# Designing a minibinder against a Microbacterium NUDIX protein

How can a small helical binder grip a surface where hydrophobic side chains lie among charges of both signs? Covering the former is generally favorable, but burying a charge without a partner is costly. This site on a NUDIX domain-containing protein from Microbacterium poses that problem.

Target sequence: MTTVFLHDGERVLLLHREGSRVIEDSWVGIGGHVEPGESVEDAALRELAEEVGLRRNDLYGLLLRYTATRETGAETRIVHYFTARLADGVAAPTRCTEGTLHWFALDADLSKLPMPPTGRIVVDHWQRMGRFDVKTRNVRMDRPGAVSIAPG

Starting binder, 76 residues: GLSHPLRIDAAHAVLRQKYEEKYPGASDEESAAAGRRILEILRSFPEKKFDEALRQAQREFGVDATASLEEVLRAH

Predicted structure:
């Protein structure tokens, strides 16, 4: 899985996937599954192009910032969290086929937005710390109370 | 060339990298505080005083980011 938090230096873009009987209501970055033979970076770029119409030249940087590993007993899930900055002169995306786009100030209180478990941890850490440094980090979650964030 | 907001972001990244190299023992909290302060300095000066902002950030943290930033800006 890849996820991209697109920003313009002042605001970050989140996708609201409205809940249903079988899909949990959630706020996420732009992303999806990595395809066979595809690098995680290529998957991130493909999802940006498919979902919001942005290509590499529309970005000033596409950076892998967190690799989150979640153990669920029967399987291990890995999500690669990227940040990407809009380049000069690029219009902010307004539409996505996967849900509703919304821009938030980088310091906005996002605590009431439902997010996937590792997404919640990454967004909270990024807002408080990660957006102020250049470190890459590994996030491990074996269960809700067993979370670690370490330099990679 | 890059717009002023992107020059600030580029300078912030380079200054943060130089800080990490000089202070490898800094805690995550110390590093985040330094990064926050660097960004505050860079944003407190008008565009025409960008070089003054860079000099102040370099002085406050005891780092030299000038050559590295020139390389980054030249690539764009």
């Amino acid at each position: 899985m890849t996820t991209v938090f697109l920003h313009d230096g002042e605001r970050v873009l989140l996708l609201h996937r409205e809940g249903s009987r079988v899909i949990e209501d959630s706020w996420v970055g732009i992303g999806g599954h990595v395809e066979p033979g595809e690098s995680v970076e290529d998957a991130a770029l493909r999802e940006l192009a498919e979902e919001v119409g942005l290509r590499r030249n529309d970005l000033y940087g596409l950076l892998l910032r967190y690799t989150a590993t979640r153990e669920t007993g029967a399987e291990t899930r890995i999500v690669h969290y990227f940040t990407a900055r809009l380049a000069d002169g690029v219009a902010a995306p307004t539409r996505c086929t996967e849900g509703t786009l919304h821009w938030f100030a980088l310091d906005a209180d996002l605590s009431k937005l439902p997010m996937p478990p590792t997404g919640r941890i990454v967004v909270d850490h990024w807002q408080r710390m990660g957006r102020f440094d250049v470190k890459t980090r590994n996030v491990r979650m074996d269960r809700p109370g067993a979370v670690s964030i370490a330099p990679g | 060339g890059l717009s002023h907001p992107l020059r600030i972001d580029a300078a912030h990244a380079v200054l943060r990298q130089k800080y990490e190299e000089k202070y490898p023992g800094a805690s995550d909290e110390e590093s985040a505080a330094a990064g926050r302060r660097i960004l505050e300095i860079l944003r407190s000066f008008p565009e025409k005083k960008f070089d003054e902002a860079l000099r102040q950030a370099q002085r406050e943290f005891g780092v030299d980011a000038t050559a590295s930033l020139e390389e980054v800006l030249r690539a764009h």

Binder helix 1 runs from the target's Y60, R85 and D88 to its F132 and the D133–K135 loop. Helix 2 meets the target helix bearing R128, M129 and F132.

Nothing here is measured in a lab: a prediction model supplies the structures, and its rating of the interface decides each outcome. Each mutant is made from, and compared with, the best design so far, called the incumbent.

## L6N

The binder's L6, in helix 1, rests against target Y60, R85 and D88. With asparagine there, the mutant scores far below the incumbent. The model cannot place it reliably, so its contacts are unknown. Perhaps a short polar side chain covers this patch too poorly.

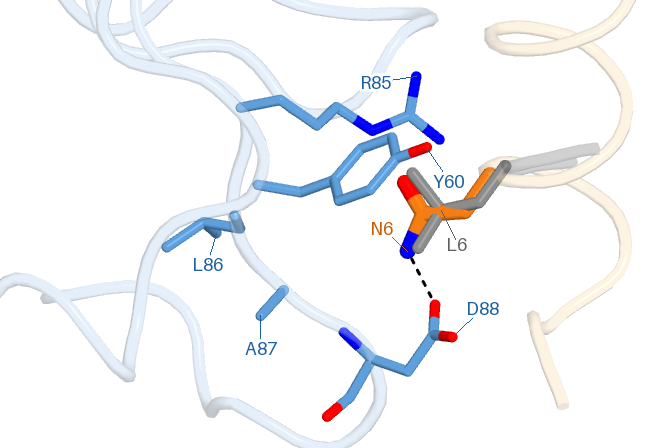
L6N, with the old side chain in gray, the new one in orange, and target Y60, R85 and D88 among the residues in blue. Only one of the repeated predictions is pictured each time, with dashes for its possible hydrogen bonds; the discussion ignores those that don't recur across predictions.

## D9S and R43H

D9 in binder helix 1 forms a salt bridge with target R85, while R43 in helix 2 hydrogen-bonds to the backbone of target G9. The double mutant ranks far worse. No dependable complex emerges, and the loss of either interaction, or both, could be responsible.

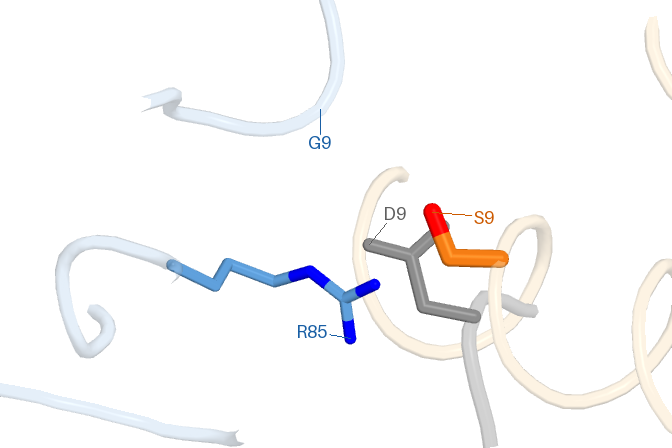
D9S beside target G9 and R85.

## Q17R

Q17, in binder helix 1, only grazes target V134. Arginine comes out behind in the prediction. It makes no lasting contact with the target, so the contacts leave the drop unexplained.

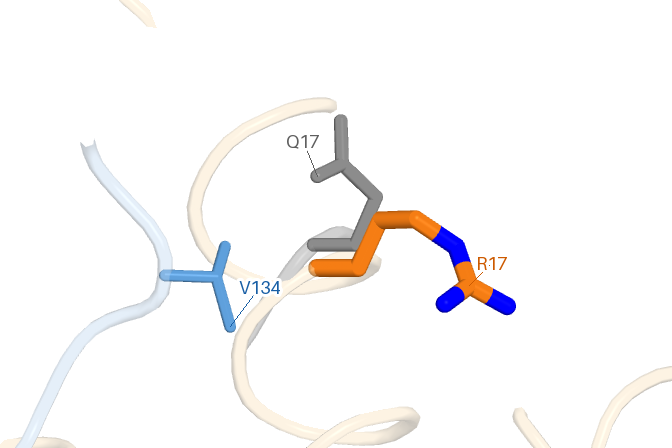
Q17R near target V134.

## R36V

From binder helix 2, R36 hydrogen-bonds to the backbone of target R128 and lies against target F132. Predicted affinity decreases sharply with valine, and the binder's placement becomes uncertain. Valine's side chain cannot donate that hydrogen bond and probably lacks the reach to cover the ring.

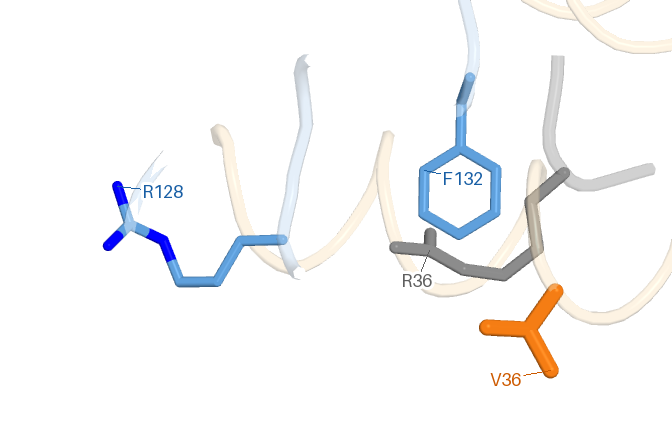
R36V with target R128 and F132.

## A13L

The small A13 in binder helix 1 just brushes target V134. The leucine mutant scores far above the starting design and becomes the incumbent.

Leucine itself makes only glancing contact with target Y60, L63 and V134. Around it, binder A10 settles on target Y60, and binder R16 trades a backbone hydrogen bond with target F132 for one with R131, while nearing the target's positive R65. Binder L2 and H12 lose their packing. The gain may reflect a shift in how the helix sits more than leucine's own contacts.

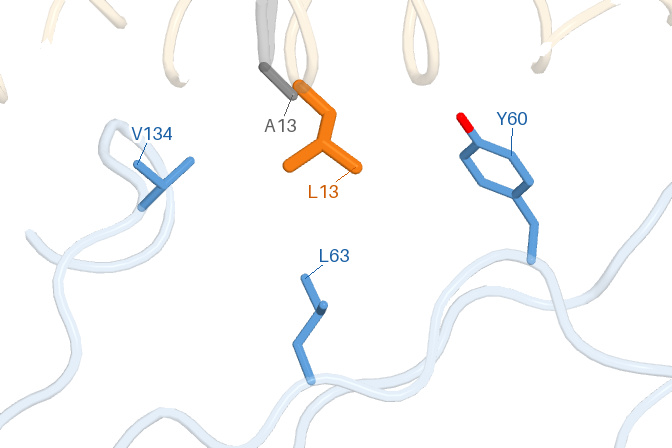
A13L among target Y60, L63 and V134.

## A10W

A10 in binder helix 1 now sits against target Y60. Tryptophan at this position ranks worse. It still meets Y60, and binder E20 gains a hydrogen bond to the target backbone, but binder V72 loses its contact with Y60. The large ring may crowd out a neighbor.

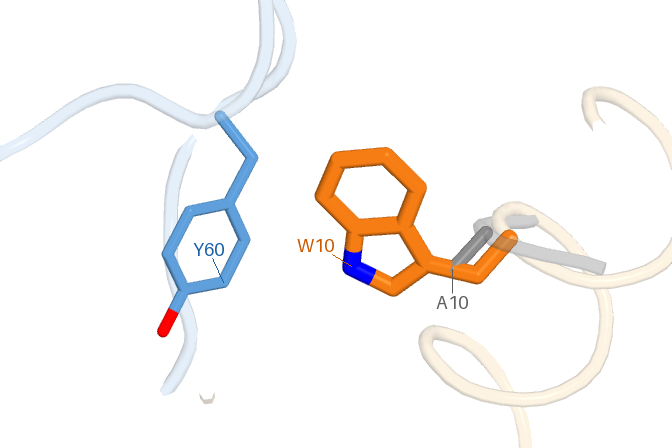
A10W next to target Y60.

## R16M and Q56K

In binder helix 1, R16 lies along target F132–V134 and hydrogen-bonds to the backbone of target R131 and D133, close to the like charge of target R65. Q56, in binder helix 3, has no stable target contact. The pair of mutations comes out ahead in the prediction, and both are carried forward.

M16 lies against target D133 and V134, while K56 remains without a partner. Binder H12 engages target F132 and binder L13 closes on target V134, although binder R43 loses its hydrogen bond. Keeping the packing while relieving repulsion is a plausible benefit, but neither mutation is tested alone.

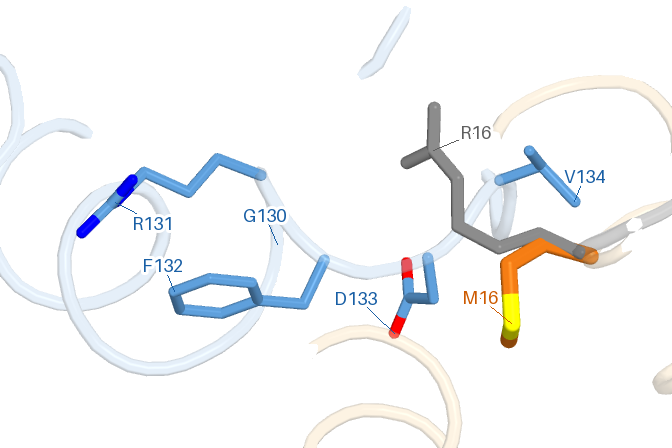
R16M alongside target residues G130 to V134.

## E20N

E20 in binder helix 1 touches target V134 and K135, near the similarly negative D133. Asparagine scores level with the incumbent and is not kept. It hydrogen-bonds to target D133, and binder S31 bonds to target K135, but binder A26 loses its backbone bond to that lysine. These and other exchanges may cancel out.

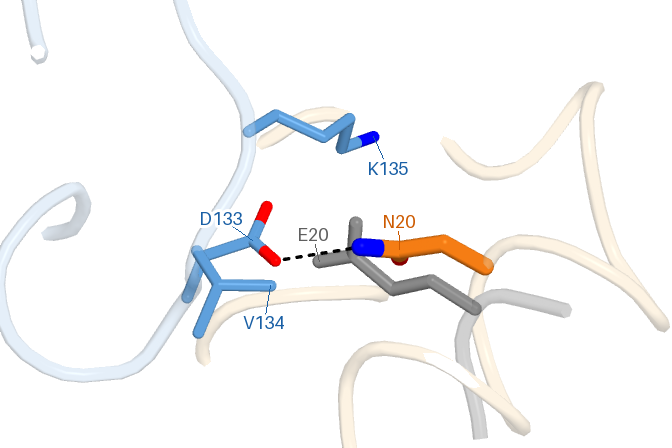
E20N with target D133, V134 and K135.

## Q17M

Binder Q17 now leans on target V134. Methionine leaves predicted affinity essentially unchanged, so the incumbent stands. M17 makes the same contact, suggesting that glutamine's amide contributes little here.

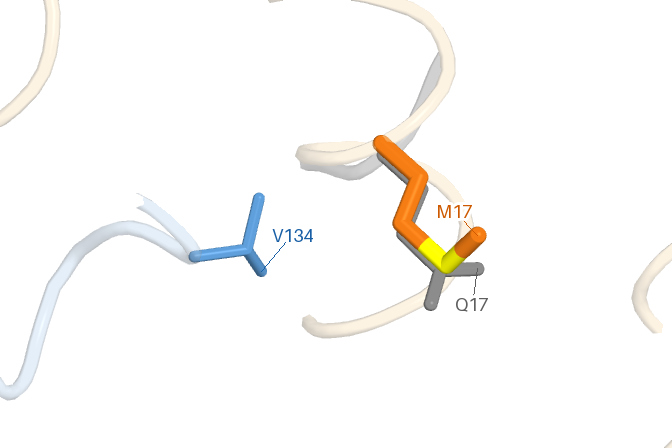
Q17M beside target V134.

## Q17Y and A32F

Binder Q17 contacts target V134, and A32 in binder helix 2 contacts target M129. The mutant with both aromatic residues ranks about the same and is set aside. Y17 stays on V134 and F32 reaches target F132 as well as M129, but binder L13 and E20 lose their packing against V134. The extra bulk seems to redistribute contact without improving it.

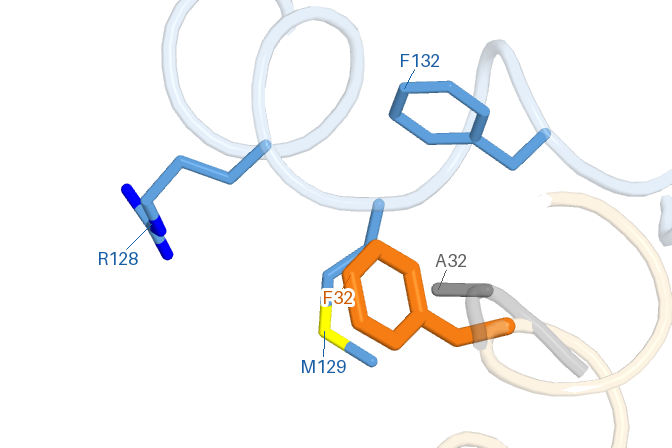
A32F with target R128, M129 and F132.

## L6E

Binder L6 still lies against target Y60, R85 and D88. Glutamate ties with it in the prediction, and leucine stays. E6 retains contact with Y60 and D88 and hydrogen-bonds to the latter's backbone, despite their like charges.

This position therefore need not be hydrophobic. Glutamate's greater length may preserve packing that asparagine cannot, though the two mutations are made in different incumbents.

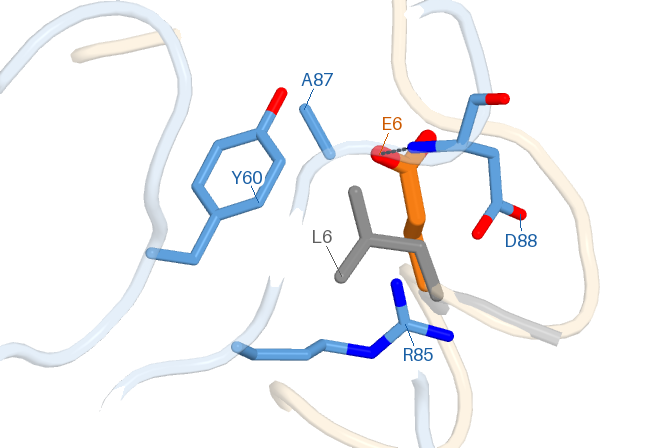
L6E among target Y60, R85, A87 and D88.

## L13A

Binder L13 rests on target V134, and this mutation restores the original alanine. Predicted affinity increases, making this mutant the incumbent. A13 hardly reaches V134, but binder L2 returns to target Y60, and target K135 gains a salt bridge from binder D28 and a hydrogen bond from binder S31.

Leucine is thus favored before R16M and Q56K, and alanine afterward. One possibility is that, with position 16 changed a helical turn away, the smaller residue lets the binder settle better.

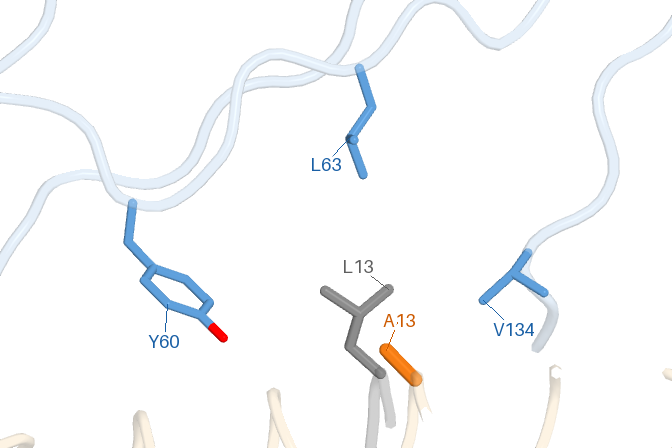
L13A with target Y60, L63 and V134.

## E20R

Binder E20 lies against target K135 and near target D133. Reversing its charge puts the mutant far behind in the prediction. R20 still touches K135, now pairing two positive charges, and the backbone bond from binder A26 to that lysine disappears. Since neutral asparagine is tolerated in an earlier incumbent, added repulsion is a likelier cause than loss of the acid.

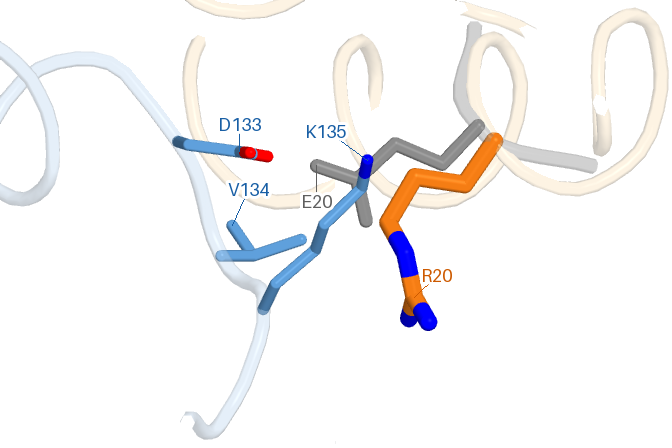
E20R beside target D133, V134 and K135.

## L2Y

L2, in the binder's N-terminal loop, contacts target Y60. Tyrosine makes no appreciable difference to the ranking and is not adopted. It leaves Y60 and skims target D88, while binder A10 takes up contact with Y60, perhaps compensating.

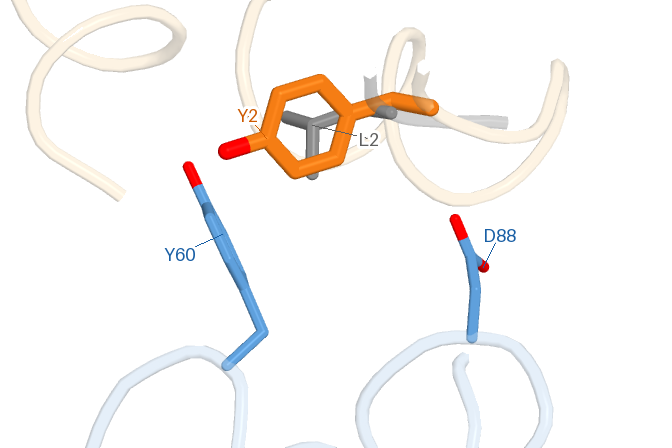
L2Y near target Y60 and D88.

## P5Q

P5, early in binder helix 1, has only marginal contact with target R85. Glutamine scores below the incumbent. It brushes target D8, G9, E10 and R85 without gripping any. Proline may help shape the start of the helix, though the contacts offer no clear explanation.

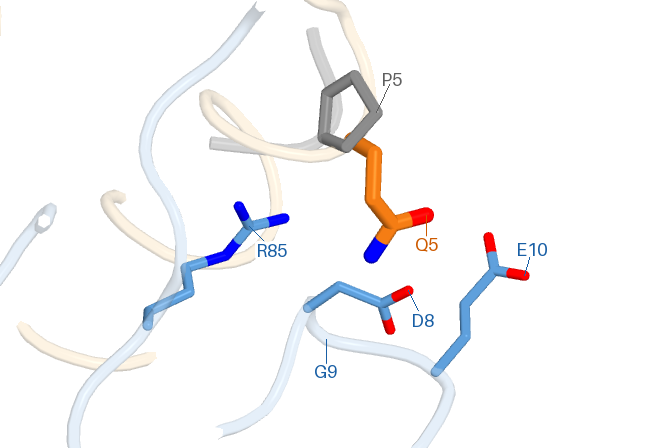
P5Q with target D8, G9, E10 and R85.

## M16F and R43G

Binder M16 covers target D133 and V134, while binder R43 scarcely reaches target G9. Together, these mutations rank worse. F16 extends to target K135, and G43 has no persistent contact. Binder D28 loses its salt bridge to K135, and binder R36 its bond to the backbone of target R128. The ring may disturb these interactions, or glycine may loosen helix 2; the effects cannot be separated.

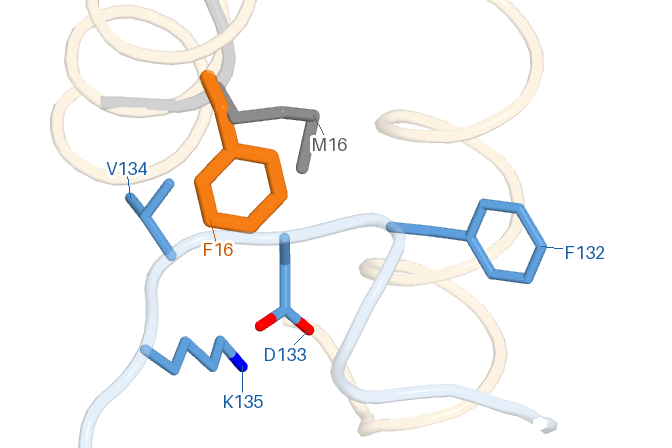
M16F alongside target F132, D133, V134 and K135.

## The final design

The best design overall is the incumbent produced by L13A, which scores far above the start and has a confidently predicted interface. Because position 13 is back to alanine, it differs from the start only by R16M and Q56K.

Final sequence: GLSHPLRIDAAHAVLMQKYEEKYPGASDEESAAAGRRILEILRSFPEKKFDEALRKAQREFGVDATASLEEVLRAH

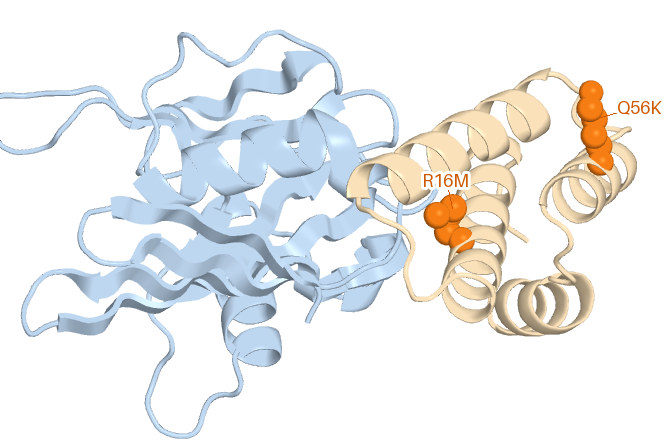
The whole final complex, with the target pale blue, the binder pale orange and the side chains that differ from the start as orange spheres.

## What this target wants from a binder

At the target's Y60, R85 and D88, the predictions favor a binder residue 6 able to pack across the patch, either leucine or glutamate. Nearby, they support keeping P5 and probably the salt-bridging D9, which is only ever mutated together with R43. At target R128 and F132, they favor the reach and hydrogen bonding of binder R36.

Along the target's D133–K135 loop, the best-ranked design has methionine at binder position 16 and alanine at 13, although the evidence for methionine comes from double mutants and the preference at 13 depends on context. Binder A26, D28 and S31 hold target K135, and position 20 can be acidic or neutral and polar.

The predictions disfavor arginine at binder positions 17 and especially 20, asparagine at 6, valine at 36 and tryptophan at 10. No mutant with an added aromatic ring comes out ahead, so the modelled interface appears to reward preserving its polar contacts more than adding bulk.